# Tuning a minibinder against a transposase zinc-finger protein

How does a small protein hold on to a surface rich in arginine, histidine and small polar side chains? Such groups are comfortable in water, so a binder must repay the cost of burying them with well-placed charges, hydrogen bonds and close packing. That is the problem posed by this site on a transposase IS204/IS1001/IS1096/IS1165 zinc-finger domain-containing protein from Pseudomonadota.

Target sequence: MSQIDSILGIDGLEVLRVDRGSAIHVWAKPKRRMDCIHCQYSPIRIKATHERTLKHTRQGNQLMVLHLSVPKYHCLNCNHYFRHPFKGIRPRHRATECFRLEIFEAHDGGISQHKLSLTHHISSATVERWYHHHLNKRISELSGRSCPIVLGIDEHFFSRK

Starting minibinder, 89 residues: MSLSEEEFRRMLEEFRRVFREGRLSPREALREFIEKYYEPFGVVVEDVEEDDEGVSVFVKVRGRRKEIVVDADSPEDMLLMVRLVLERR

This is the structural model for those sequences.
Amino acid sequence: MSQIDSILGIDGLEVLRVDRGSAIHVWAKPKRRMDCIHCQYSPIRIKATHERTLKHTRQGNQLMVLHLSVPKYHCLNCNHYFRHPFKGIRPRHRATECFRLEIFEAHDGGISQHKLSLTHHISSATVERWYHHHLNKRISELSGRSCPIVLGIDEHFFSRK
Amino acid sequence: MSLSEEEFRRMLEEFRRVFREGRLSPREALREFIEKYYEPFGVVVEDVEEDDEGVSVFVKVRGRRKEIVVDADSPEDMLLMVRLVLERR
Repeated sequence: MSQIDSILGIDGLEVLRVDRGSAIHVWAKPKRRMDCIHCQYSPIRIKATHERTLKHTRQGNQLMVLHLSVPKYHCLNCNHYFRHPFKGIRPRHRATECFRLEIFEAHDGGISQHKLSLTHHISSATVERWYHHHLNKRISELSGRSCPIVLGIDEHFFSRK
Repeated sequence: MSLSEEEFRRMLEEFRRVFREGRLSPREALREFIEKYYEPFGVVVEDVEEDDEGVSVFVKVRGRRKEIVVDADSPEDMLLMVRLVLERR
């Protein structure tokens, strides 16, 4: 992996350009073509490409703006069309999942919605929505469906040998 | 292509007044002000989409379509996002 490709911390992207000004702008595309998601046939064709714009985690207190090239593929074997699936980037989200998690963790750690809105250039309403979404997700994952693994049972048995 | 600091300051003062008076929604205000101040640079607003994830302003600049993503509490931050995208091309 090249050093410049690692600037985003998102697997599977190739950095095409970086422009440093009042914000850091990064242009990226998928690093590798992929097999068809429906029939696993290769090669598949790029039918069209469009650009998405997303907020990404800050570097040195500068906002990072990701300009992402999104291919739409056409598989000639099964005649299906699909857009490139990206790790850590969801359809229709205007920020990377890493950025959204960073906001959740910062607010959970005590940084106010107002302060985050000023430093990360998102609305305080968005901070609140992302916080409650992640909090509810964590509560749902913990609510009575799982018990911690009880490891002390083995310790009691070992003492007899 | 960029607004002078004086032009940007004027744009921001007018934008703040619109927000204080509550005359326009954020999407209406963004459309109006981008058209007013960036039309001389060949910027055309094609669409504005708003949902709970923010506002996307789709513009055409010299035949290229670009997306300006705005999700901010203050008029200052809203116009900062516009400036960051349009003045970088």

All structures and binding effects here are computed, and would need experiments to confirm them. Each candidate is made from and compared with the current lead, initially the starting design.

## V69P

What does proline do in the binder's third strand?

Prediction: V69P is predicted to improve binding and becomes the current lead. Valine rests against target Thr53 and Arg94, while proline keeps only Thr53. Binder Glu49 gains a salt bridge to Arg94 and binder Ser56 settles against it, so the benefit may be indirect.

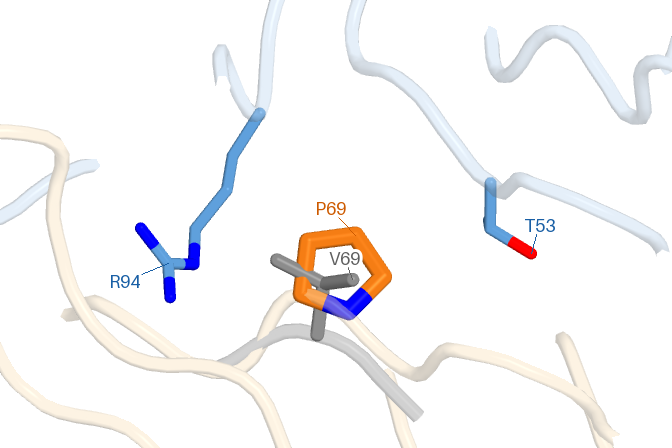
V69P beside target Thr53 and Arg94, with the old side chain gray, the new one orange and target residues blue. The close-ups each come from a single predicted structure, whose polar contacts are dashed; the text goes by what most predictions agree on, which may be fewer bonds.

## R88W

Does tryptophan suit the binder's C-terminal loop?

Prediction: R88W is predicted to leave binding about the same and is not kept. Arginine lies against target Trp27. Tryptophan also reaches target His25 and hydrogen-bonds to Asp19, but the wider contact brings no clear advantage.

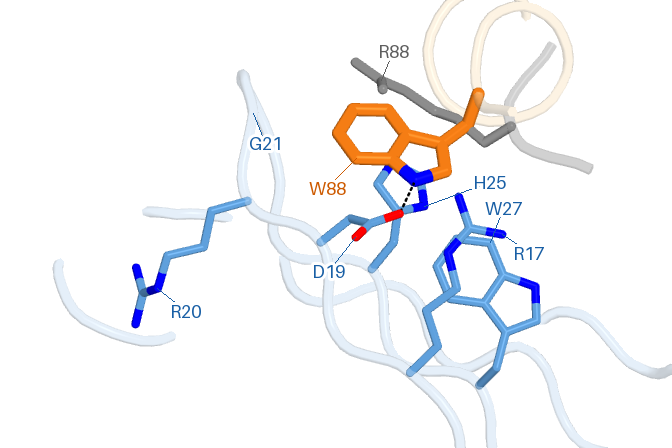
R88W with target Asp19, His25 and Trp27.

## D71K, L80F and V85K

What happens with lysine in a binder loop, plus phenylalanine and lysine in the third helix?

Prediction: This candidate is predicted to bind far more weakly and is dropped. Binder Asp71 hydrogen-bonds to target Ser123 and Thr126 in the current lead, while binder Leu80 and Val85 make little contact. The mutant cannot be placed reliably. Added positive charge near a basic surface may be responsible, though no mutation is tested alone.

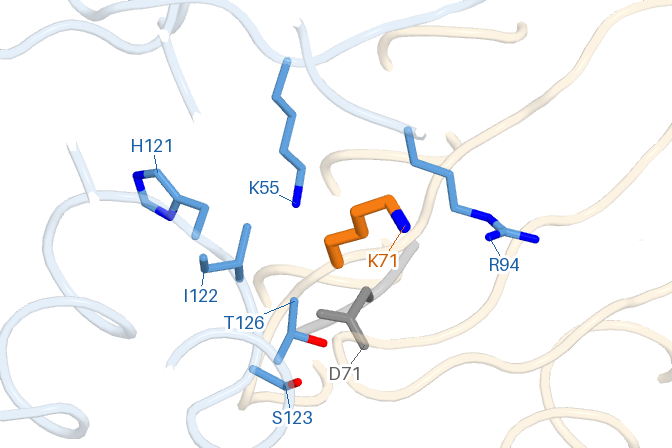
D71K overlaid on the earlier pose, near target Lys55, Arg94, Ser123 and Thr126.

## R88P

How does proline fare in the C-terminal loop?

Prediction: R88P is predicted to improve binding and is carried forward. Proline keeps arginine's contact with target Trp27 and adds His25. Tryptophan reaches both too, so proline's advantage may come from its compact ring or its restrained backbone.

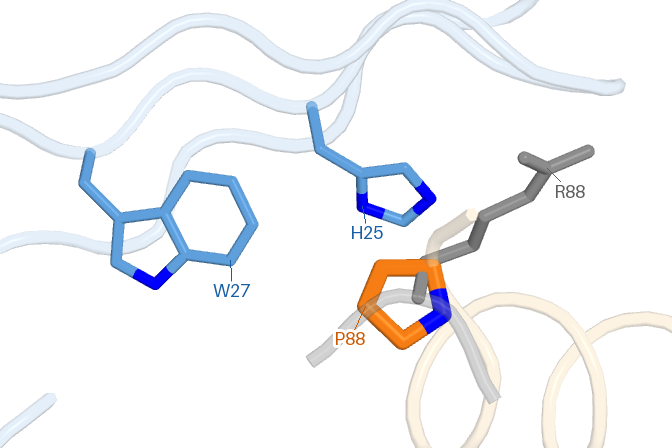
R88P near target His25 and Trp27, with the old binder overlaid on the new pose.

## E53D

Does shortening an acidic loop residue by one carbon matter?

Prediction: With E53D, the binder is predicted to bind more tightly, giving a new current lead. Glutamate contacts target His93 and forms a salt bridge with Arg100. Aspartate keeps both, adds a salt bridge to target Arg94, and hydrogen-bonds to that residue's backbone and to Trp130. The shorter chain seems to place the same charge among more partners.

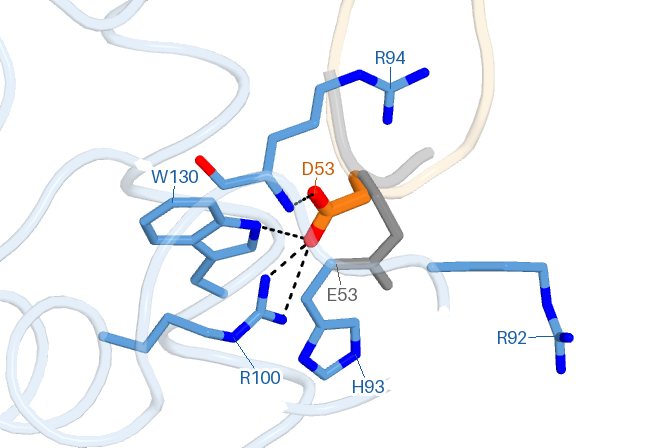
E53D among target His93, Arg94, Arg100 and Trp130.

## R65L

What if leucine replaces an arginine in the third strand?

Prediction: R65L is predicted to impair binding, so the current lead stands. The arginine has no lasting partner on the target, and leucine only grazes target Glu51. Neighboring binder Arg64 loses its salt bridge to Glu51, which may account for part of the cost.

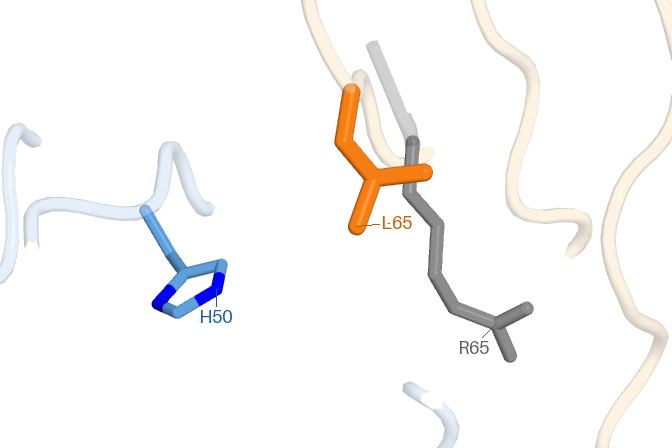
R65L beside target His50.

## E39Y, V55D and R89L

What comes of mutating the second helix, second strand and C-terminus together?

Prediction: Binding is predicted to stay much the same, and none of these is kept. Binder position 39 remains off the interface, 55 still brushes target Arg94, and 89 trades glancing contacts with target Arg17 and Asp19 for one with Trp27. Gains and losses elsewhere may cancel.

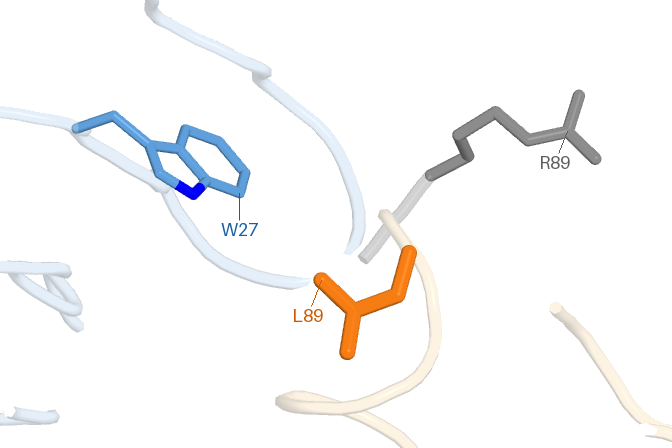
R89L near target Trp27, with the old binder overlaid on the new pose.

## L84F

Does an aromatic ring suit position 84 in the third helix?

Prediction: The L84F candidate is predicted to bind more weakly and is set aside. Leucine sits against target Ala23, and phenylalanine extends to His25 as well. Binder Pro88 loses its own contact with His25, suggesting that the ring displaces an existing interaction.

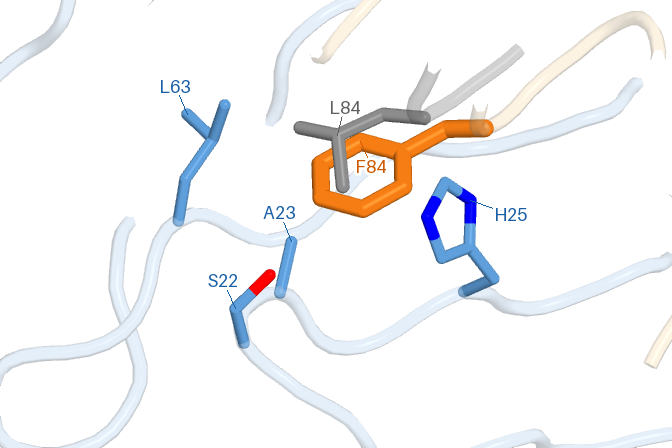
L84F with target Ser22, Ala23, His25 and Leu63.

## R89W

What about tryptophan at the binder's C-terminus?

Prediction: R89W is predicted to impair binding and is not adopted. Arginine skims target Arg17 and Asp19, whereas tryptophan finds no consistent partner. Binder Asp53 also loses its bonds to target Arg94 and pairs with Arg129, a distant change that the local contacts do not explain.

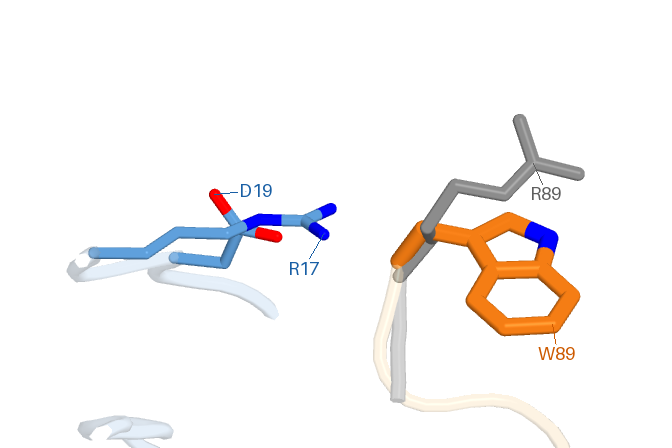
R89W near target Arg17 and Asp19.

## L84Y

How does tyrosine, a ring with a hydroxyl, do at position 84?

Prediction: L84Y is predicted to impair binding, and leucine stays. Beyond leucine's contact with target Ala23, tyrosine meets Ser22, His25 and Leu63, with a backbone hydrogen bond to His25. However, binder Asp53 loses its salt bridge to target Arg94, so accommodating the ring may carry a cost elsewhere.

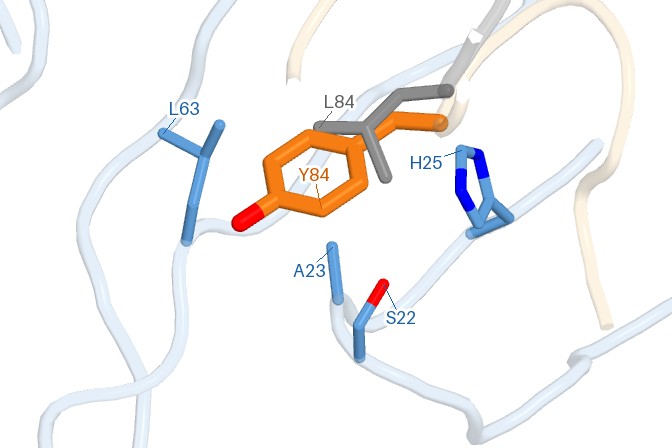
L84Y with target Ser22, Ala23, His25 and Leu63.

## M78Q

Does swapping a third-helix methionine for polar glutamine make a difference?

Prediction: M78Q is predicted to leave binding essentially unchanged and is not retained. Neither side chain engages the target consistently, which fits a position outside the interface.

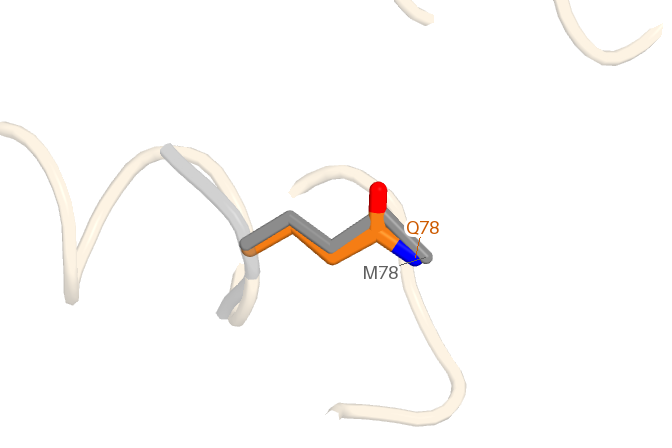
M78Q, with no target residue close enough to draw.

## D52Y, G54Y and E67Y

What do three tyrosines do across the binder's sheet and an adjoining loop?

Prediction: Together they are predicted to impair binding severely, and the current lead is unchanged. Binder Asp52 normally makes a backbone hydrogen bond to target Arg129, and binder Gly54 lies near target Arg94, Thr126 and Arg129. Binder Glu67 bonds to target Thr53 and Arg94. The mutant yields no trustworthy complex. Crowding and lost negative charge are both plausible causes.

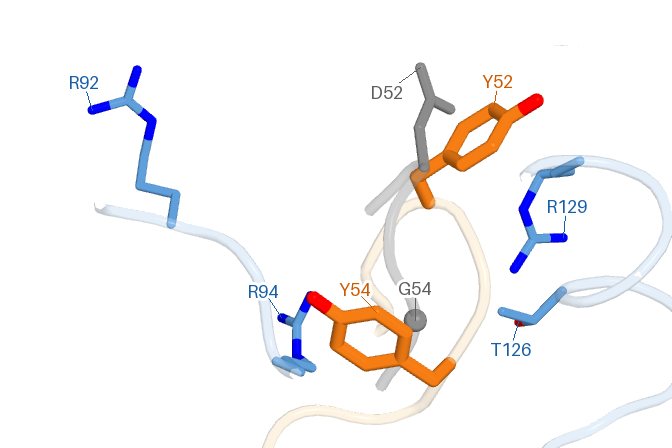
D52Y and G54Y overlaid on the earlier pose, near target Arg92, Arg94, Thr126 and Arg129.

## D52F, D53Q and D77N

What if three binder aspartates become neutral?

Prediction: The candidate is predicted to bind far more weakly and is discarded. Phe52 loses the backbone bond to target Arg129. Gln53 gives up the salt bridges to target Arg94 and Arg100 and the hydrogen bond to Trp130. In the third helix, Asn77 still touches target His121 but no longer hydrogen-bonds to it. The binder shifts as well, perhaps because these acids collectively help orient it.

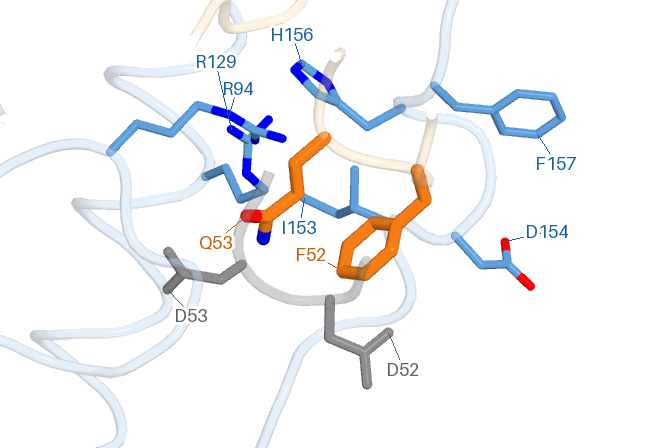
D53Q and D52F near target Arg94 and Arg129, with the old binder overlaid on the new pose.

## L84M

How does flexible methionine compare with leucine at position 84?

Prediction: L84M is predicted to bind about as tightly, so leucine remains. Packing against target Ala23 gives way to a backbone hydrogen bond with His25. Methionine's similar size and greasiness may make it an even trade.

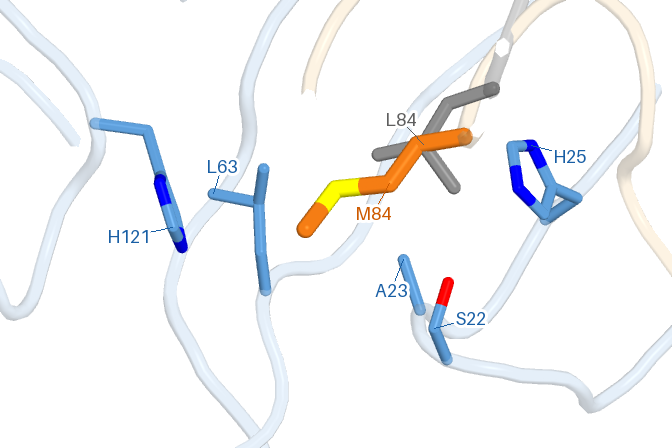
L84M with target Ala23, His25 and Leu63.

## G54Q

What follows from giving a second-strand glycine a side chain?

Prediction: G54Q is predicted to impair binding greatly, and glycine stays. Where glycine makes only light contact, glutamine presses against target Arg94 and hydrogen-bonds to its backbone. Binder Asp53 loses its hold on target His93 and Arg94, so glutamine appears to crowd out its neighbor.

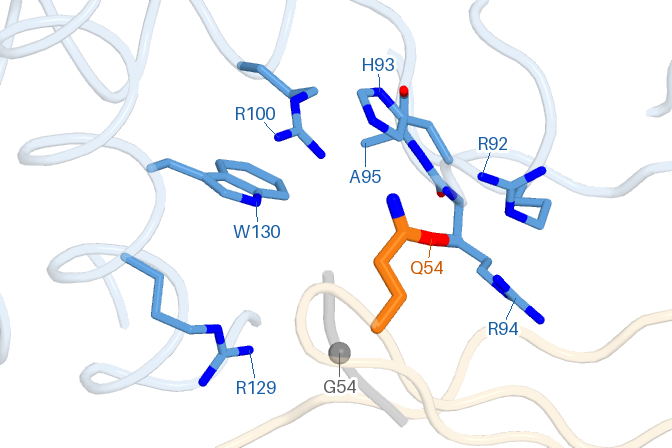
G54Q among target His93, Arg94, Arg100 and Arg129.

## L84T

Does a smaller, polar residue suit position 84?

Prediction: With L84T, the binder is predicted to bind far more weakly, and the mutation is dropped. No dependable bound arrangement emerges to compare with leucine's contact at target Ala23. Threonine offers less nonpolar surface and is less at home in a helix, and either could contribute.

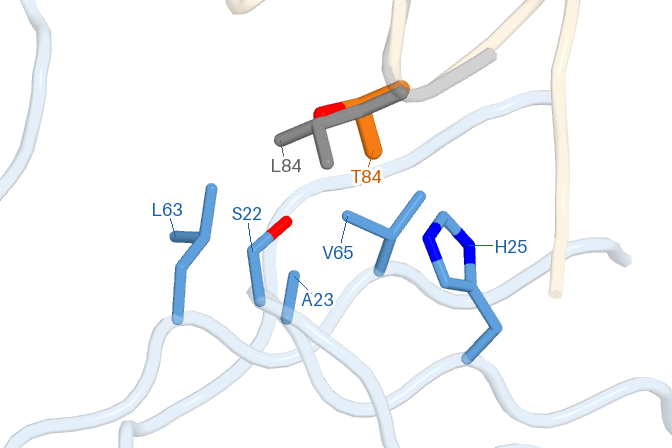
L84T overlaid on the earlier pose, near target Ala23, His25, Leu63 and Val65.

## D52E, R65L and L84Y

What happens when R65L and L84Y are combined with a longer acid at loop position 52?

Prediction: The combination is predicted to improve binding and becomes the current lead. Binder Glu52 keeps the backbone bond to target Arg129 and also leans against it. Unlike the arginine it replaces, Leu65 meets target His50 and pairs backbone to backbone with Glu51. Tyr84 retains target Ala23, adds His25 and Val65, and hydrogen-bonds to Ser22. Meanwhile, binder Asp53 leaves target Arg94 and pairs with Arg129.

R65L and L84Y are each predicted to impair binding alone, so their effects seem to depend on context. D52E is never tested alone, and no single mutation can take the credit.

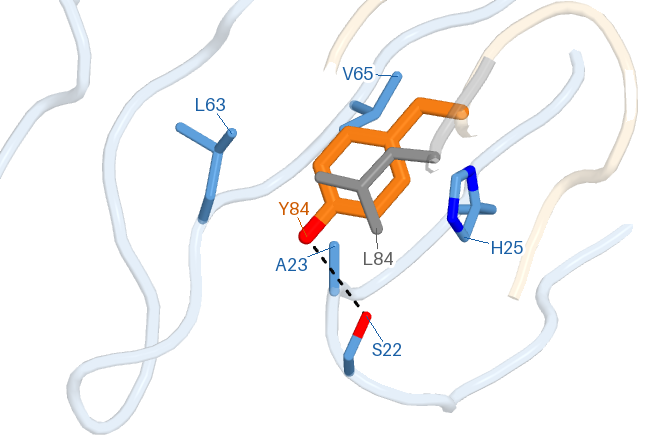
L84Y with target Ser22, Ala23, His25, Leu63 and Val65.

## The resulting design

The best design carries D52E, E53D, R65L, V69P, L84Y and R88P. It is predicted to bind far more tightly than the starting design, with a confidently modelled interface.

Sequence: MSLSEEEFRRMLEEFRRVFREGRLSPREALREFIEKYYEPFGVVVEDVEEDEDGVSVFVKVRGRLKEIPVDADSPEDMLLMVRYVLEPR

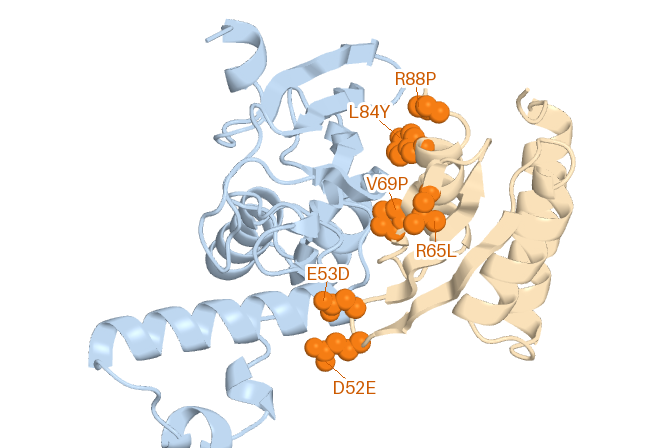
The whole final complex, with the target pale blue, the binder pale orange and side chains that differ from the start as orange spheres.

## What this target wants

The predictions favor acids at binder positions 51 to 53, facing target Arg94 and Arg129, with aspartate preferred at 53 and glycine leaving room at 54. Binder Asp71 adds links to target Lys55 and Ser123, and binder Asp77 to target His121.

They also favor proline at binder position 69, against target Thr53, and at 88, against target His25 and Trp27. Binder position 84 seems to need substantial nonpolar bulk. Leucine and methionine fare alike, while tyrosine is favored only alongside Glu52 and Leu65, in a design whose third strand pairs with the backbone of target Glu51.

The predictions argue against glutamine at 54, threonine at 84, tryptophan at 89, and introducing Leu65 or an aromatic ring at 84 alone. Combinations that strip acids from the interface fare especially poorly. Extra contacts are no guarantee of tighter predicted binding, particularly when a neighboring residue loses its own.